Target, the putative group I salivary lipocalin from Rhipicephalus: MRAEALFVVFVFFVDVRGAPLKDLIDALNTTRPIWLYKQSYEHSPEAVGRTCVYWNKKDLSSSSYVFDYTFKQKGHYHTDQKTQAELSNMSGAGIMDVTYKREKVEPTQVYYTLDKWSPNEKCFILTRNVNGYYACDLYVWDENAKPGAHGTCDARYKEICGEGPTVFSEDECK

Starting nanobody (numbered sequentially, not by an antibody scheme): DVQLQASGGGSVQAGGSLRLSCVASQNILLFEFMGWYRQVPGSQRERVALILGGLTGYAGSVEGRFTISRDNAKNSIYLQMNNLKPEDSAVYYCRAGSGRSYWGQGTQVTVSS

All structures and binding outcomes here come from computed predictions, not measurements.

## Trial 1

Q: In the binder's CDR3, S101 rests against target Q109 and hydrogen-bonds to target Y111. Is S101F predicted to retain, exceed or fall short of the starting design's binding?

A: It exceeds it and becomes the baseline. F101 gives up the hydrogen bond but packs against both Q109 and Y111, suggesting that covering the tyrosine is worth more than bonding to it.

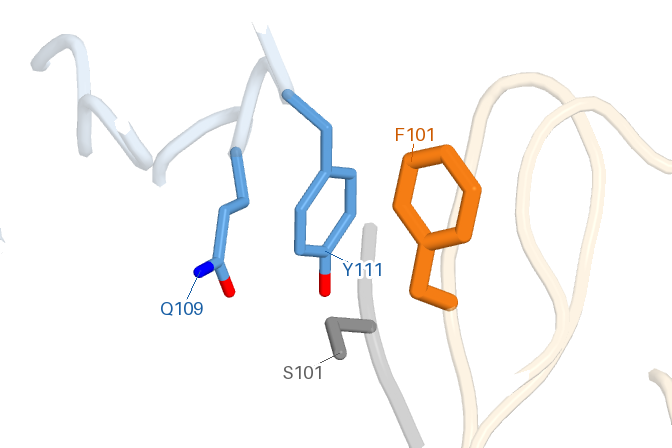
S101F beside target Q109 and Y111, with the old side chain gray, the new one orange and target residues blue. In every panel, a dashed line is a polar contact in that particular model; the text counts only contacts that most of the models share.

## Trial 2

Q: In CDR2, G53 grazes target N129 and G57 grazes target M90 and S91, while CDR3's F101 lies against target Q109 and Y111. Does G53N+G57L+F101I strengthen predicted binding?

A: No, it weakens, and the baseline stays. N53 hydrogen-bonds to target T127 and meets R128 and Y134, and L57 lies against target M90, S91 and I95. However, I101 loses Y111, and binder L50 and L55 lose target I95 and A93. These losses may outweigh the gains, though no single mutation can be blamed.

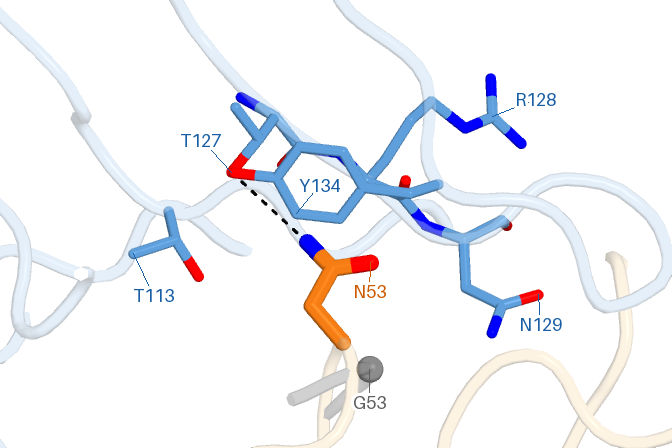
G53N with target T113, T127, R128, N129 and Y134.

## Trial 3

Q: G54 in CDR2 has no lasting contact with the target. Does G54S disrupt the modelled association?

A: No, it is essentially unaffected, and the baseline stays. S54 hydrogen-bonds to target Y134 and binder L30 settles against target N131, without apparent benefit.

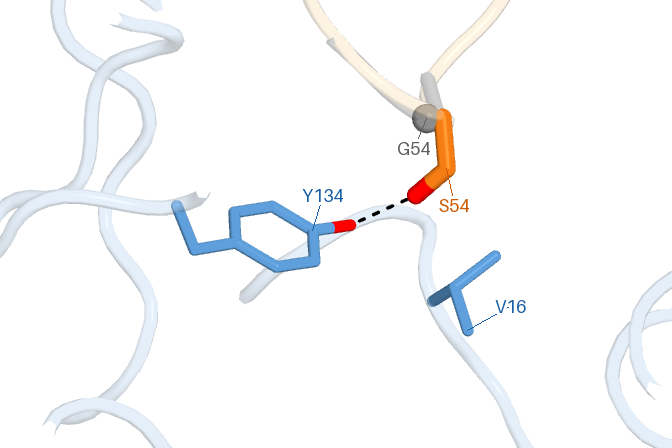
G54S with target V16 and Y134.

## Trial 4

Q: F33 in CDR1 packs against target Y111, G57 in CDR2 skims target M90 and S91, and R95 in CDR3 hydrogen-bonds to target Q109 and Y111. Does F33D+G57F+R95L retain, exceed or fall short of the baseline's predicted binding?

A: It falls far short and is dropped. The binder can no longer be placed reliably. Changing two partners of Y111 is a plausible cause, but the added bulk at position 57 could also contribute.

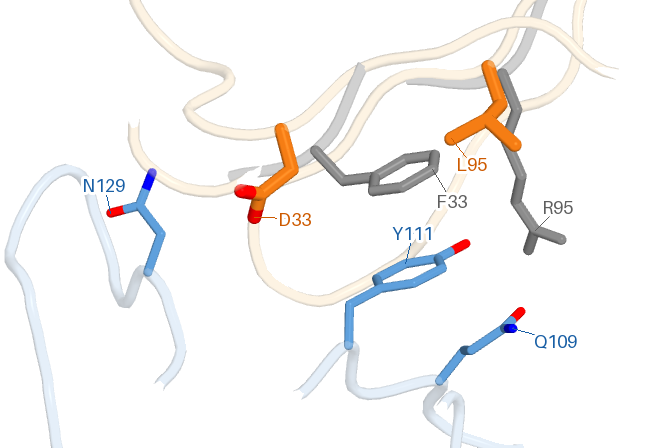
F33D and R95L laid onto the earlier pose, with target Q109, Y111 and N129.

## Trial 5

Q: G53 in CDR2 only brushes target N129. Is G53H expected to strengthen the binder's hold?

A: No, predicted binding gets weaker, so glycine stays. H53 presses against target R128, N129 and Y134. The added contacts do not explain the decline; perhaps the loop needs glycine's flexibility or small size.

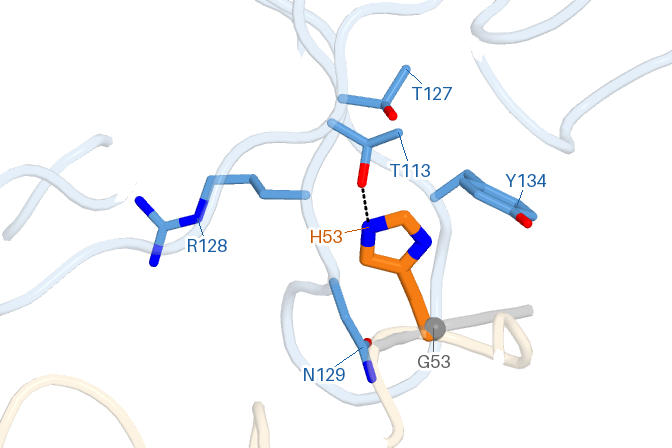
G53H with target T113, T127, R128, N129 and Y134.

## Trial 6

Q: L30 in CDR1 makes glancing contact with target N131. Does L30D disrupt the predicted association?

A: No, it stays about level, and the baseline is unchanged. D30 finds no steady partner, suggesting that this peripheral position contributes little.

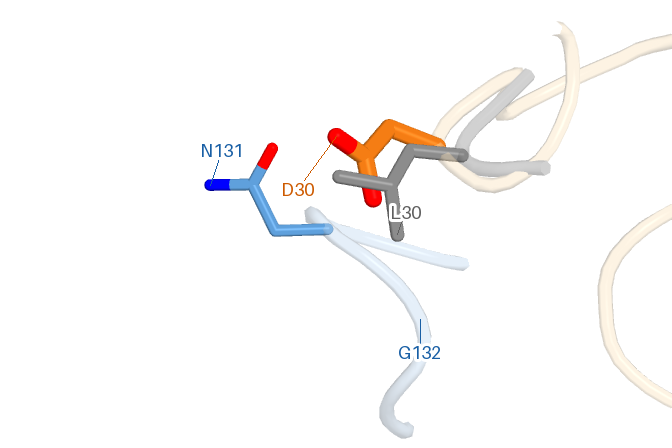
L30D with target N131 and G132.

## Trial 7

Q: The ring of F33 in CDR1 rests on target Y111. Does F33L retain, exceed or fall short of the baseline's computed binding?

A: It falls far short, so F33 stays. No dependable bound arrangement emerges. Leucine is also hydrophobic, so the ring's size and flat shape probably matter.

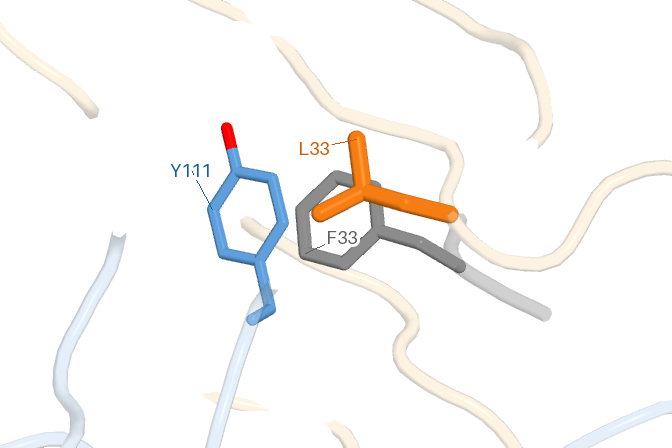
F33L with target Y111.

## Trial 8

Q: G99 in CDR3 lightly contacts target T108. Does G99H strengthen the modelled hold on the target?

A: No, it becomes much weaker, and G99 stays. The binder's placement is too uncertain to read contacts. Histidine may crowd the site or restrict a backbone shape that glycine allows.

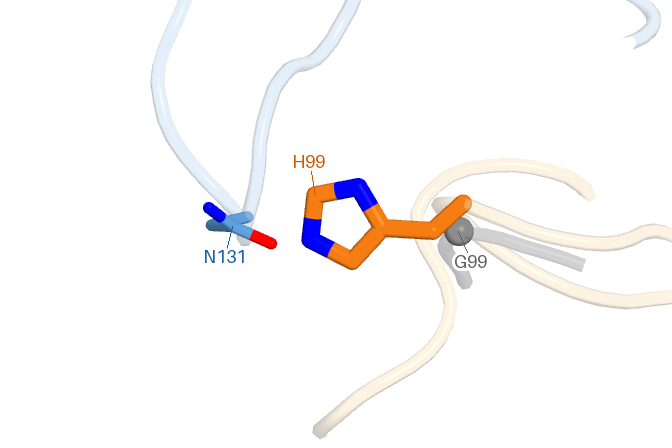
G99H laid onto the earlier pose, with target N131.

## Trial 9

Q: F31 in CDR1 hydrogen-bonds through its backbone to target N129. Is F31H predicted to disrupt association?

A: Yes, it weakens, and F31 is kept. H31 only grazes N129. Since the lost bond came from the backbone, phenylalanine may act indirectly by positioning the loop.

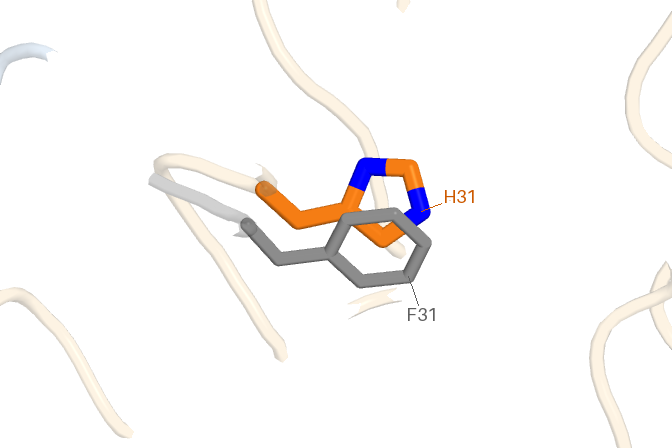
F31H, with no target residue close enough to draw.

## Trial 10

Q: G53 in CDR2 sits just within reach of target N129. Does G53N alone retain, exceed or fall short of the baseline's predicted binding?

A: It falls short and is dropped. N53 hydrogen-bonds to target T127 and the N129 backbone, and packs against R128, N129 and Y134. Meanwhile target I95 trades binder L50 for L52. As with histidine, more contact brings a poorer result, possibly because a side chain here strains CDR2.

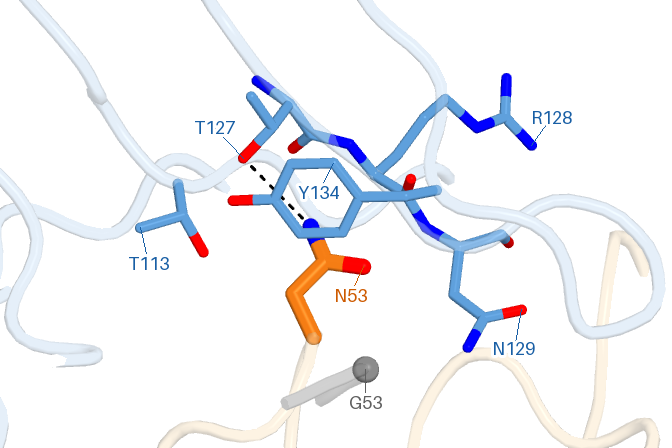
G53N with target T113, T127, R128, N129 and Y134.

## Trial 11

Q: L30 in CDR1 brushes target N131. In CDR2, L52 lies against target Y111, and L55 against target A93 and T113. Does L30F+L52Q+L55V strengthen predicted binding?

A: No, it weakens greatly, and the baseline stays. The complex cannot be modelled reliably. Replacing hydrophobic L52 with polar glutamine is a reasonable suspect, but its effect is not isolated.

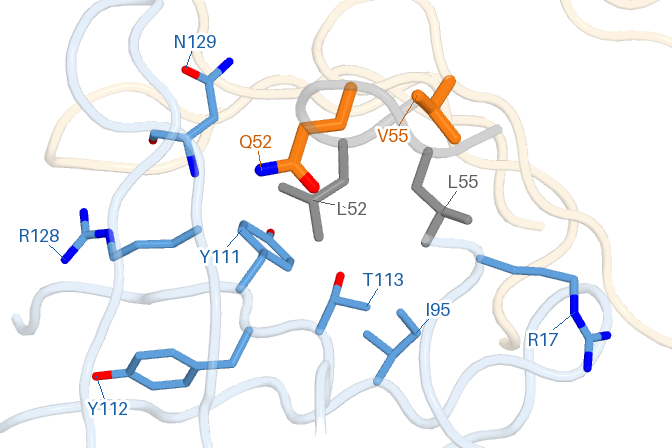
L52Q and L55V laid onto the earlier pose, with target residues including I95, Y111 and T113.

## Trial 12

Q: R100 in CDR3 forms a salt bridge with target E106. Does R100K disrupt the computed association?

A: No, it promotes it, and this variant becomes the baseline. K100 keeps the positive charge but has no persistent target contact in this model, so the contacts do not explain the gain.

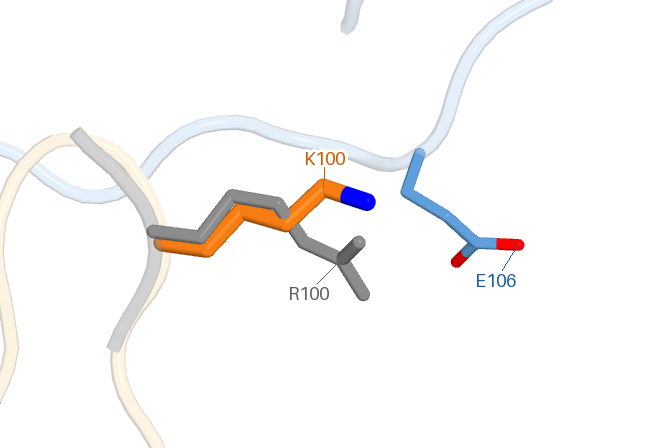
R100K with target E106.

## Trial 13

Q: L29 in CDR1 has no steady target partner, G54 in CDR2 skims target V16 and Y134, and F101 in CDR3 covers target Q109 and Y111. Does L29A+G54S+F101T retain, exceed or fall short of the baseline's predicted binding?

A: It exceeds it, and all three mutations enter the baseline. A29 remains unengaged, S54 grazes Y134, and T101 still packs against Y111. Binder G99 gains a backbone-to-backbone hydrogen bond with Q109 as binder R95 loses its bond there, and binder L55 gains target T113 but loses A93. The smaller threonine may let CDR3 sit closer, though the credit cannot be divided.

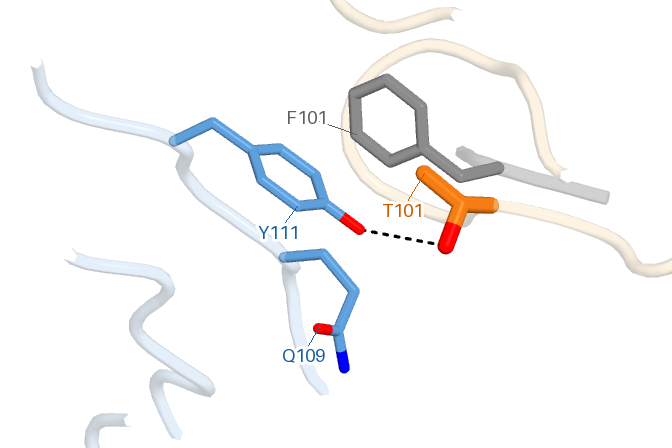
F101T with target Q109 and Y111.

## Trial 14

Q: In this baseline, CDR1's F33 still rests on target Y111. Does F33L strengthen the predicted hold here?

A: No, it is far weaker, and F33 stays. L33 reaches Y111, as does binder E32, but binder T101 loses Y111 and binder L50 loses target I95. The aromatic ring seems to support the packing around it.

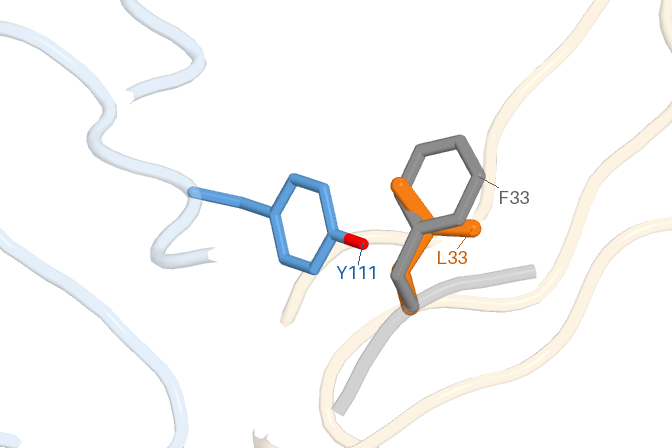
F33L with target Y111.

## Trial 15

Q: In CDR1, L30 grazes target N131 and F33 lies on target Y111, while CDR2's S54 brushes target Y134. Does L30S+F33V+S54Y disrupt the modelled association?

A: Yes, severely, and the baseline stays. S30 has no steady partner, V33 meets Y111, and Y54 skims target F7 and G132. Binder L50 loses target M90 and I95, and binder T101 loses Y111. The resemblance to F33L points toward position 33, without clearing the other mutations.

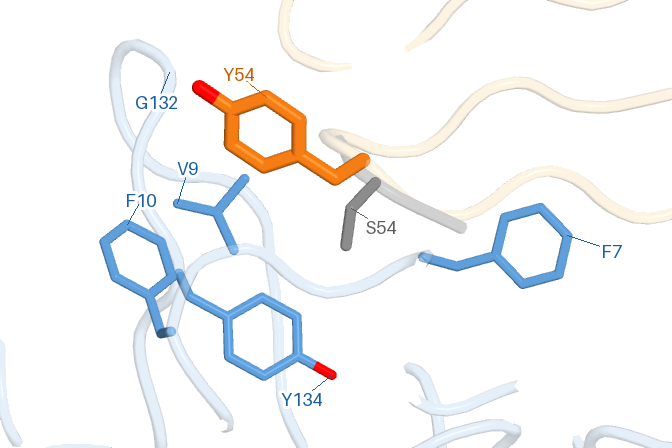
S54Y with target F7, V9, F10, G132 and Y134.

## Trial 16

Q: The backbone of F31 in CDR1 bonds to target N129. Does F31Q retain, exceed or fall short of the baseline's computed binding?

A: It falls far short and is dropped. Q31 loses steady contact and the binder shifts. New contacts appear, including a salt bridge from binder R47 to target E86, but binder R47, L50 and L55 lose their packing against target M90, I95 and T113, respectively. This again suggests that F31 helps position the interface.

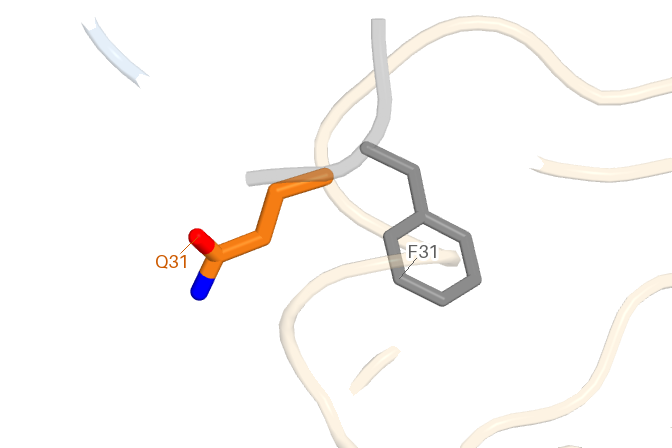
F31Q, with the old binder laid onto the new pose and no target residue close enough to draw.

## Trial 17

Q: F33 in CDR1 sits against target Y111. Is F33D alone expected to strengthen binding?

A: No, predicted binding is much weaker, so F33 stays. D33 still contacts Y111, and binder Y37 and L50 gain contacts with it, but binder T101 loses its own. A small, charged side chain is probably costly to bury and a poor substitute for a ring.

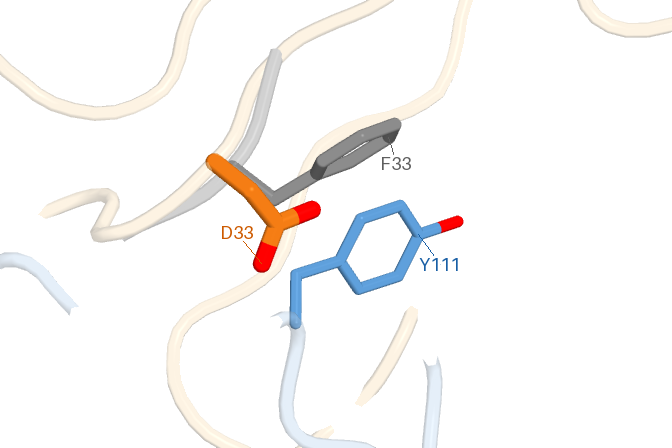
F33D with target Y111.

## Trial 18

Q: L52 in CDR2 packs against target I95 and Y111. Does L52P disrupt the predicted association?

A: Yes, severely, and L52 is kept. No trustworthy bound structure results. Proline probably both removes leucine's hydrophobic reach and distorts the backbone.

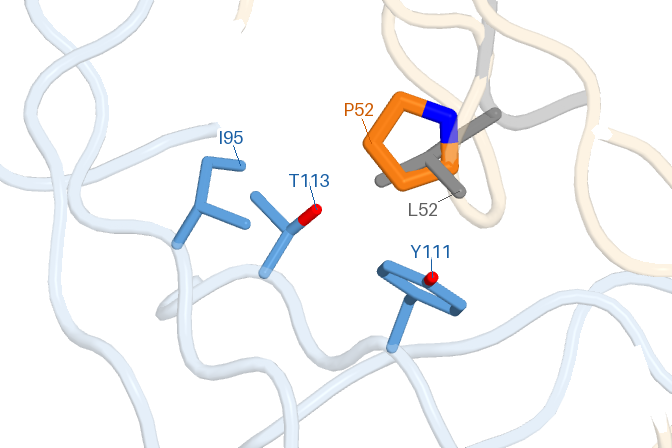
L52P with target I95, Y111 and T113.

## What this target wants

The best design carries L29A+G54S+R100K+S101T relative to the start and is predicted to bind far better, with a confidently modelled interface.

Its sequence: DVQLQASGGGSVQAGGSLRLSCVASQNIALFEFMGWYRQVPGSQRERVALILGSLTGYAGSVEGRFTISRDNAKNSIYLQMNNLKPEDSAVYYCRAGSGKTYWGQGTQVTVSS

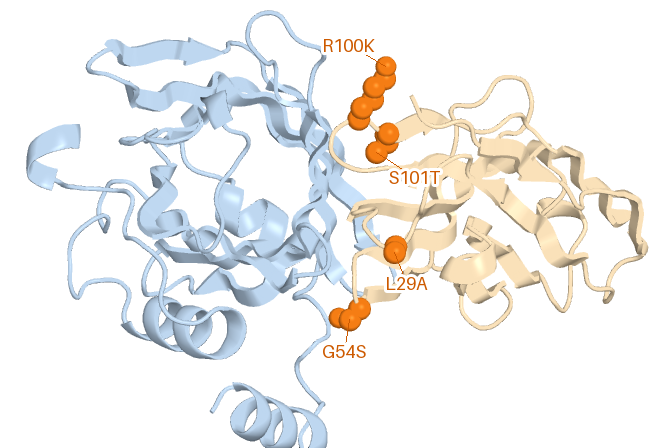
The whole final complex, with the target pale blue, the binder pale orange and side chains that differ from the start as orange spheres.

The predictions favor close packing around target Y111, supplied by binder F33, L52 and T101. Position 33 appears to need its aromatic ring and position 52 a hydrophobic side chain such as leucine. At 101, phenylalanine and threonine both cover Y111 in improved designs. Binder L50 extends the packing over target M90 and I95, and binder L55 reaches target T113.

Polar contacts complete the interface. Binder E32 pairs with target R128, framework R47 engages target D97 and S88, and binder E63 and the Y58 backbone bond to target S91, though none of these is tested by mutation. The backbones of binder F31 and G99 bond to target N129 and Q109, respectively. Lysine is favored over arginine at binder position 100, and in the final model it does form a salt bridge with target E106.

The predictions argue against smaller or charged residues at binder position 33, polar replacements for F31, proline at 52, and larger side chains in place of G53 or G99. L30D and G54S are tolerated. Overall, they favor preserving the central packing and loop shapes over adding contacts at the edge.